Client: Which surface of the target does this minibinder cover?

Consultant: It lies across several strands, a helix and the neighbouring loops of a DUF669 domain-containing protein from Eggerthellaceae. Every structure here, and every gain, loss or tie, is computed rather than measured.

Client: The target sequence is: MKPINWTEVQESTGSTILEPGAYVCRITDVHDVPGKEYLWVVFDVIEGPNAGIYAKMGPDDEWKHRFAQSYKDTAKGMFKAFYTRIQESNPGFVWNGTDERQFIGKEIGLLFRKEYYTGNDGADKERTVVDYAICSQDVRSGNFKVREPNDRRDDKSVPFGEARPYVAPAPMTGAYSPNGQTMDYSDVPFM

The 91-residue starting binder is: SKRFGRIPDAMLADFRAKMMKAINNNASMQEAFMLMMDFDDQLEEAMKGDPNEEEAASVLGDFINEYYNAHTATGDKAKLKAIVDKFIAAV

Backbone model:
């Protein structure tokens, strides 16, 4: 067998799926989608056995570890709940009310749920999706409740994963919420 | 709609059906919010140019807040369904 430097070899792995639960995360990037009035909030896990689970993912895999946060007028109360959880999770941080880039590097708790769905190939599939944000200290103290799995395998009314997020910094692809009708909806945490 | 005559009854019935199905299927807050934002787009179009447009949006915003608070507190299905029906009755 030829000598191989295994320290330089990337392990070939399948998708890593988080178990349902709450995780202490850091926001790693934020993308504004102004035509749709929402943010893509990109995250990674920073505590526990899953710490860094998304750290080696490239731009094409961003959709696996992001969620949408709307700032439409009707959603401002929910947006305030979102940034309030960030302020609670980062003592001394006060958001200036305008610059979403201030969320980058901030800690937040995320509550995840199991979701069952039918893949584009007709196969039964599962994923773990973001439910909502909580204070990171509530994750550490166990002050949360994971809800029952969402079973969407019989849902034919909206091909939810057809708007598969293309990970692109370009604003024109940020209109993915118009439902470009892609056949792969498996990995959109929101939209 | 009883309060906002521009809102078609079929649009309200469709939204209610989607929300009730989502609640029965244990929808995440993210999924529920998607349904609400799709409805917000429909409401905005239906109310375009109506003098009550801002009031209708305010009623929707109050519903979204109430639903979010109930979902994050307990997620009790009966409570969530009551909040949806309260909204349908308010518009």
């Amino acid at each position: 067998m030829k000598p191989i430097n295994w320290t330089e070899v990337q392990e070939s792995t399948g998708s890593t799926i988080l178990e349902p639960g709450a995780y202490v995360c850091r926001i790693t990037d934020v993308h504004d989608v102004p035509g749709k009035e929402y943010l893509w909030v990109v995250f990674d896990v920073i505590e526990g056995p899953n710490a860094g689970i998304y750290a080696k993912m490239g731009p094409d895999d961003e959709w696996k570890h992001r969620f949408a946060q709307s700032y439409k007028d009707t959603a401002k109360g929910m947006f305030k709940a979102f940034y309030t959880r960030i302020q609670e999770s980062n003592p001394g941080f006060v958001w200036n009310g305008t610059d979403e880039r201030q969320f980058i590097g901030k800690e937040i708790g995320l509550l995840f749920r199991k979701e069952y769905y039918t893949g584009n190939d007709g196969a039964d599939k599962e994923r773990t999706v973001v439910d909502y944000a909580i204070c990171s200290q509530d994750v550490r103290s166990g002050n949360f409740k994971v809800r029952e799995p969402n079973d969407r395998r019989d849902d034919k009314s909206v091909p939810f994963g057809e708007a598969r997020p293309y990970v692109a910094p370009a604003p024109m692809t940020g209109a993915y919420s118009p439902n470009g009708q892609t056949m792969d909806y498996s990995d959109v945490p929101f939209m | 709609s009883k309060r906002f005559g521009r809102i078609p009854d079929a649009m309200l019935a469709d939204f209610r059906a989607k929300m009730m199905k989502a609640i029965n299927n244990n929808a995440s807050m993210q999924e529920a919010f998607m349904l609400m934002m799709d409805f917000d787009d429909q409401l905005e179009e239906a109310m375009k140019g109506d003098p009550n447009e801002e009031e209708a949006a305010s009623v929707l915003g109050d519903f979204i807040n109430e639903y979010y608070n109930a979902h994050t507190a307990t997620g009790d299905k009966a409570k969530l369904k009551a909040i949806v029906d309260k909204f349908i009755a308010a518009v």

What does M34F do in the binder's second helix?

Consultant: It scores above the start and becomes the incumbent, the design to beat. Binder Met34 rests against target Met191, whereas the phenylalanine meets target Ala68, Met183 and Tyr185, plausibly because a broad ring covers more nonpolar surface. The binder shifts, gaining a hydrogen bond from its Gln30 to the target's Ala68 backbone but losing salt bridges to target Lys72 and Asp155.

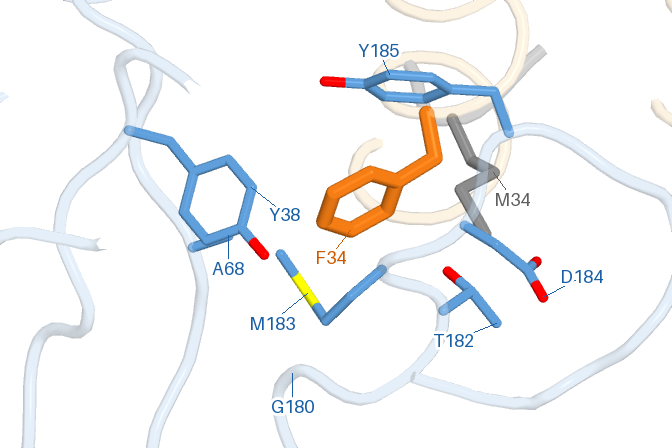
M34F near target Ala68, Met183 and Tyr185, with the old side chain gray, the new one orange and target residues blue. Dashes in these pictures mark polar contacts in a single prediction; the description keeps to bonds found in a majority of the models.

Client: How about K21G in the first helix with I64W in the third?

Consultant: That candidate scores far below the incumbent, with no reliable placement on the target. Binder Lys21 normally pairs with target Asp154, and binder Ile64 lies against target Thr74 and Met78. Glycine may loosen the helix and tryptophan may crowd the interface, but their effects cannot be separated.

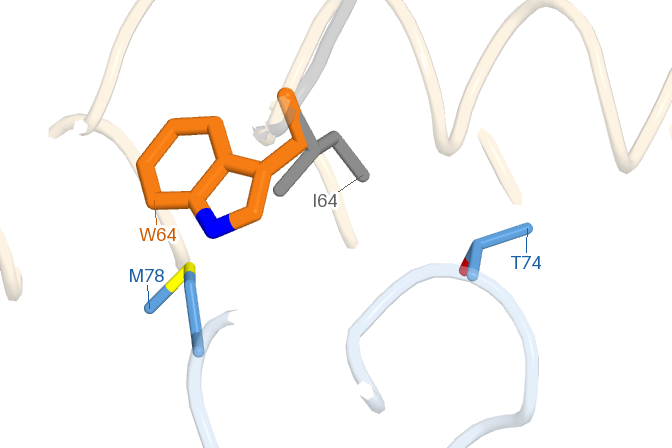
I64W laid onto the earlier pose, beside target Thr74 and Met78.

Client: And S28A, in the loop before the second helix?

Consultant: It is expected to hurt badly. Binder Ser28 touches target Asp131, and with alanine no convincing complex emerges. That contact alone doesn't explain so large a drop.

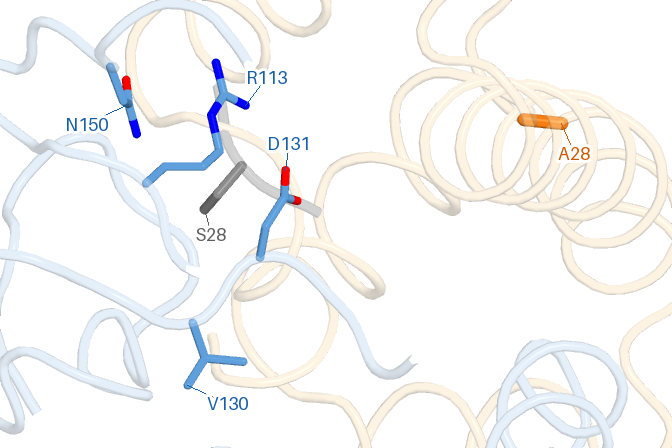
S28A overlaid on the earlier pose, near target Arg113, Asp131 and Asn150.

Client: What about its neighbour, M29F?

Consultant: This is expected to be a much weaker binder, and its position is uncertain. Binder Met29 touches target Met78 while its backbone hydrogen-bonds to target Asp131. A rigid ring may not fit where flexible methionine does.

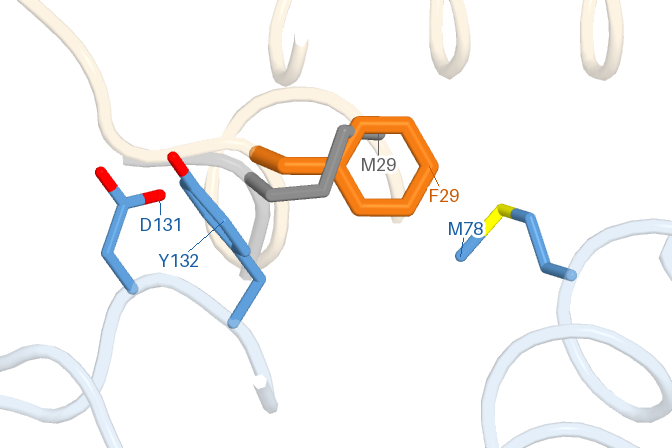
M29F on the earlier pose, with target Met78, Asp131 and Tyr132.

Client: How does D41E fare, further along the second helix?

Consultant: It scores below the incumbent. Binder Asp41 forms a salt bridge with target Lys72, while glutamate finds no lasting partner. The charge is the same, so side-chain length probably matters.

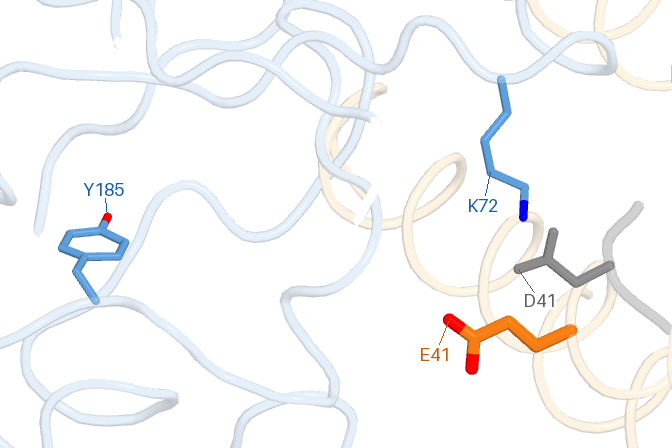
D41E with target Lys72 and Tyr185.

Client: And E31D, in the same helix?

Consultant: This change is expected to help, and joins M34F in the incumbent. Like the glutamate, binder Asp31 hydrogen-bonds to target Asn150 and pairs with target Arg152, still near the like-charged target Glu115. It trades packing against Arg152 for target Val158. The shorter side chain may let the binder settle better against this loop: the pose shifts, and binder Lys18 and Lys21 gain contacts with target Ser157 and Asp155, respectively.

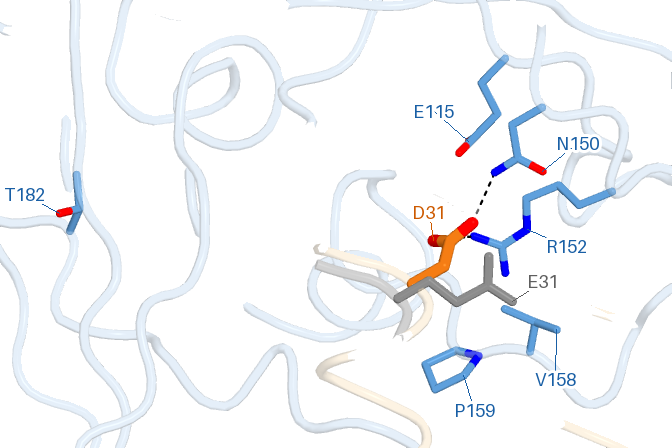
E31D among target Glu115, Asn150, Arg152 and Val158.

Client: What happens with Q30S, next door?

Consultant: It scores far below the incumbent, without a trustworthy pose. Binder Gln30 lies against target Phe67 and Ala68 and hydrogen-bonds to the latter's backbone. Serine is probably too short to reach that strand.

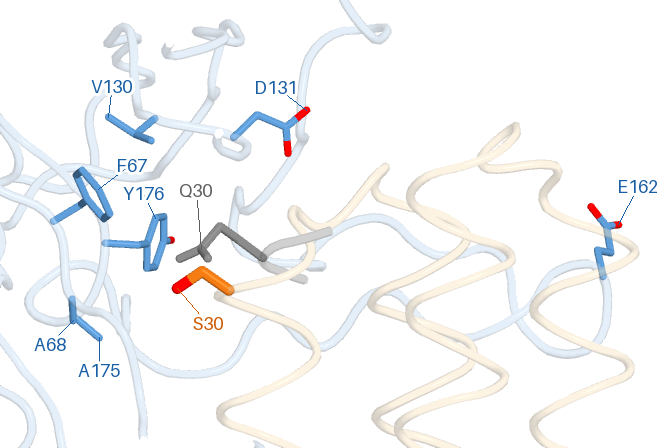
Q30S with target Phe67, Ala68, Val130 and Asp131.

Client: Back at position 34, what does F34R do?

Consultant: It is expected to hurt greatly, leaving the binder's placement unresolved. In the incumbent, binder Phe34 nestles among target Trp40, Ala68, Pro159 and Gly161. Such largely nonpolar surroundings probably compensate poorly for burying arginine's charge.

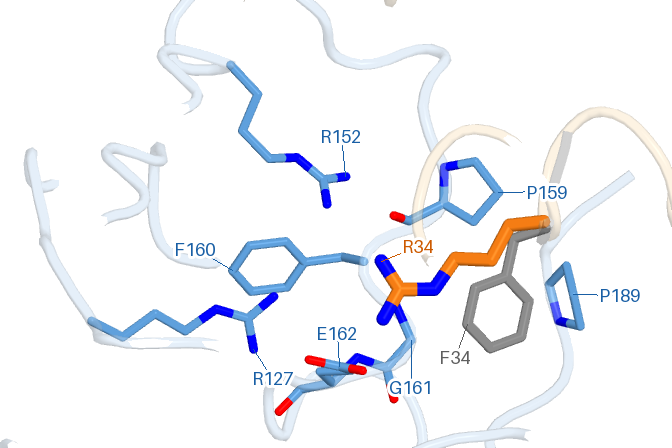
F34R laid onto the earlier pose, near target Arg152, Pro159 and Gly161.

Client: And F34V together with K18Y in the first helix?

Consultant: The pair scores far below the incumbent. Binder Val34 holds none of the ring's contacts, and the pose moves. Binder Tyr18 only grazes target Val158, whereas the lysine rests on target Ser157. Losing the ring is a plausible cause, but either change could contribute.

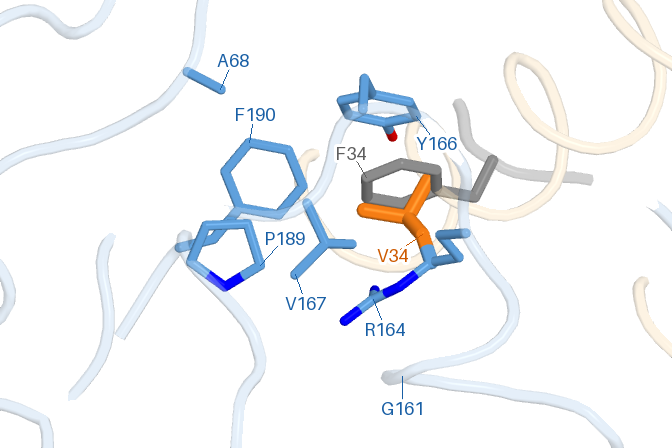
F34V with target Ala68 and Gly161.

Client: What about S28T in the loop plus F33Q in the second helix?

Consultant: This candidate is expected to be a stronger binder, and both changes carry forward. Binder Thr28 keeps serine's contact with target Asp131 and adds target Arg113 and Asn150. Binder Phe33 lies against target Tyr38, Ala68, Ser70 and Met78; glutamine touches target Gln69, Ser70 and Met78 and hydrogen-bonds to the backbone of Ala68 and Ser70. An amide may suit that strand's exposed backbone, though neither change earns the credit alone.

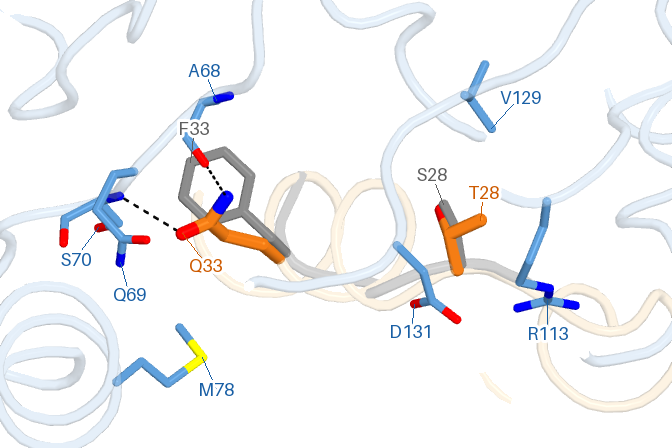
F33Q and S28T with target Ala68, Ser70, Arg113 and Asp131.

Client: How does I64T do in the third helix?

Consultant: It scores about level, so the incumbent stays. Threonine gives up isoleucine's packing against target Thr74 and Met78 for a hydrogen bond to the Thr74 backbone, perhaps an even exchange.

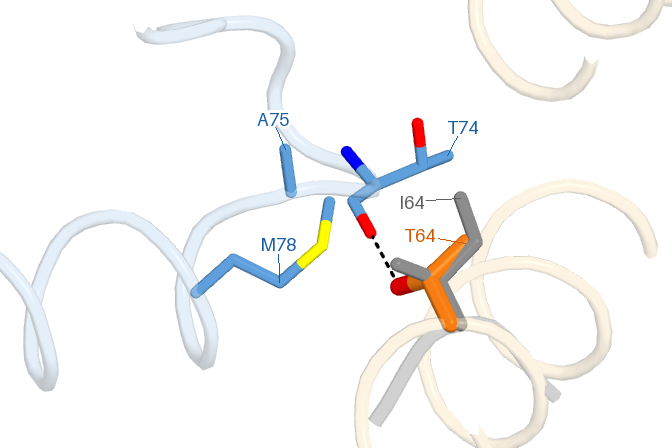
I64T beside target Thr74, Ala75 and Met78.

Client: And T28V with the third-helix change L60M?

Consultant: Together they make little predicted difference, and neither is kept. Binder Val28 still touches target Arg113 and Asp131, swapping target Asn150 for Val129. Binder Met60 meets target Thr74 just as leucine does. A hydroxyl at position 28 seems dispensable in this setting.

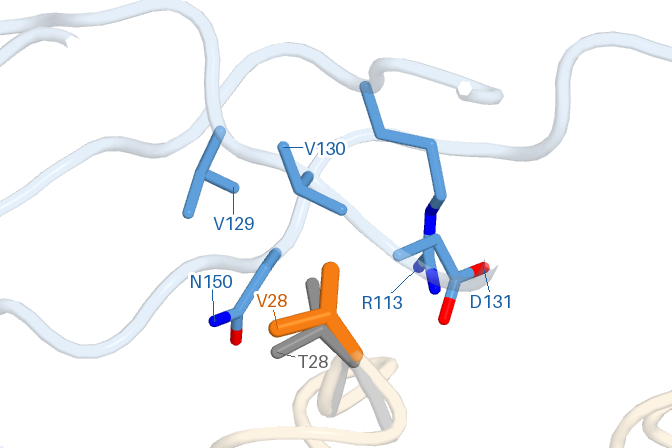
T28V near target Arg113, Val129 and Asp131.

Client: What does D31N do?

Consultant: It roughly ties with the incumbent, which stands. Asparagine loses the salt bridge to target Arg152 but retains the contacts with target Asn150 and Val158. Relief from repulsion by target Glu115 may offset the loss.

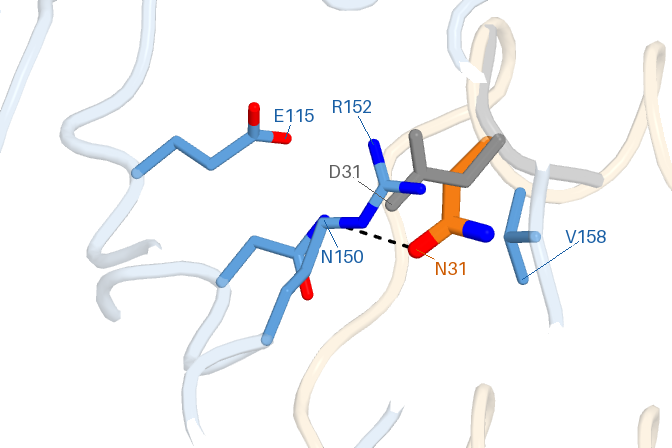
D31N among target Glu115, Asn150, Arg152 and Val158.

Client: And N25K, at the end of the first helix?

Consultant: It is expected to be neutral and is not adopted. Binder Asn25 hydrogen-bonds to target Asp151 and Asp154. Lysine keeps the backbone-to-backbone bond with the former and makes a salt bridge with the latter. However, binder Lys21 loses its own bridge to Asp154, so one lysine seems merely to replace the other.

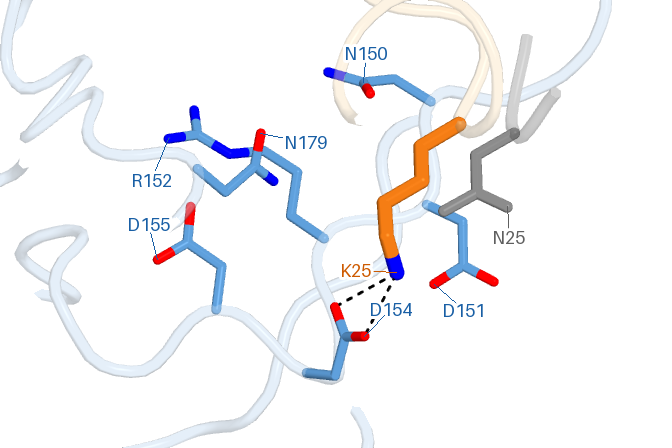
N25K beside target Asp151 and Asp154.

Client: What about T28S with T72V in the third helix?

Consultant: They score about the same as the incumbent, which remains. Binder Ser28 retains only target Asp131. Binder Val72 keeps the packing against target Tyr132 and the backbone bond to target Arg147, but loses the bond to Tyr132. The tie hints that F33Q drives the earlier gain, although T72V clouds the comparison.

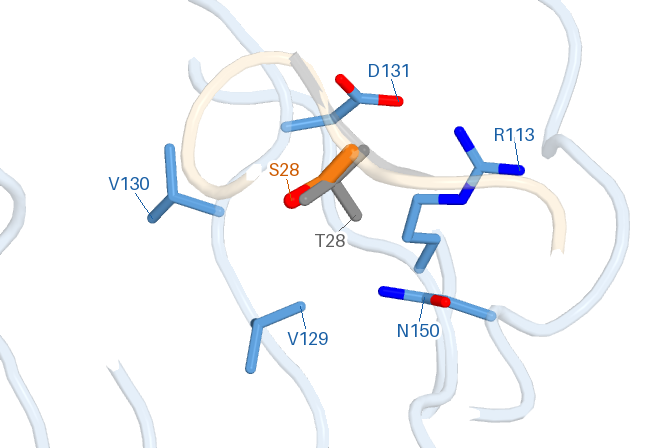
T28S near target Arg113, Asp131 and Asn150.

Client: And K18Y with N65K in the third helix?

Consultant: This candidate is expected to be a far weaker binder, with no dependable pose. In the incumbent, binder Lys18 touches target Ser157, while binder Asn65 only brushes target Gly77 and Met78. Both candidates containing K18Y fare badly, which casts suspicion on it, but it never appears alone.

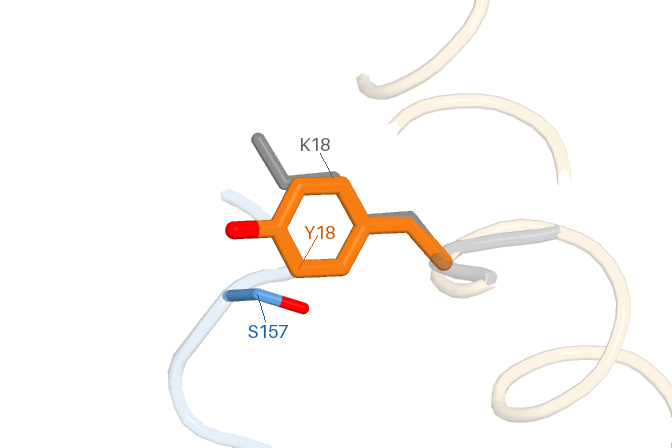
K18Y overlaid on the earlier pose, beside target Ser157.

Client: Which design comes out best overall?

Consultant: The one carrying S28T, E31D, F33Q and M34F, which scores far above the start and has a confidently predicted interface.

Its sequence is: SKRFGRIPDAMLADFRAKMMKAINNNATMQDAQFLMMDFDDQLEEAMKGDPNEEEAASVLGDFINEYYNAHTATGDKAKLKAIVDKFIAAV

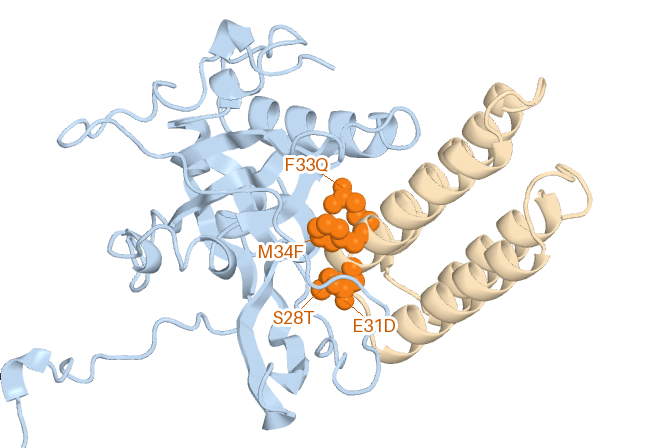
The final complex, with the target pale blue, the binder pale orange and side chains that differ from the start as orange spheres.

Client: So what does this target want from a binder?

Consultant: The predictions favor an interface centred on the binder's second helix. They prefer an aromatic ring at binder position 34, against target Trp40, Ala68 and Pro159, with glutamines at 30 and 33 bonding to the target's strand backbone. Binder position 29 suits flexible methionine, 31 a short aspartate or asparagine facing target Asn150, and 41 an aspartate paired with target Lys72.

On the flanks, binder Lys21 and Asn25 engage the target's acidic loop, while binder Ile64, Tyr68, His71 and Thr72 cover the area around target Met78 and Tyr132. Binder position 64 tolerates threonine, and 28 accepts serine, threonine or valine in the combinations seen.

The predictions argue against alanine at binder position 28, phenylalanine at 29, serine at 30, arginine at 34 and glutamate at 41. They also disfavor K21G with I64W, and K18Y with either F34V or N65K, though only as pairs.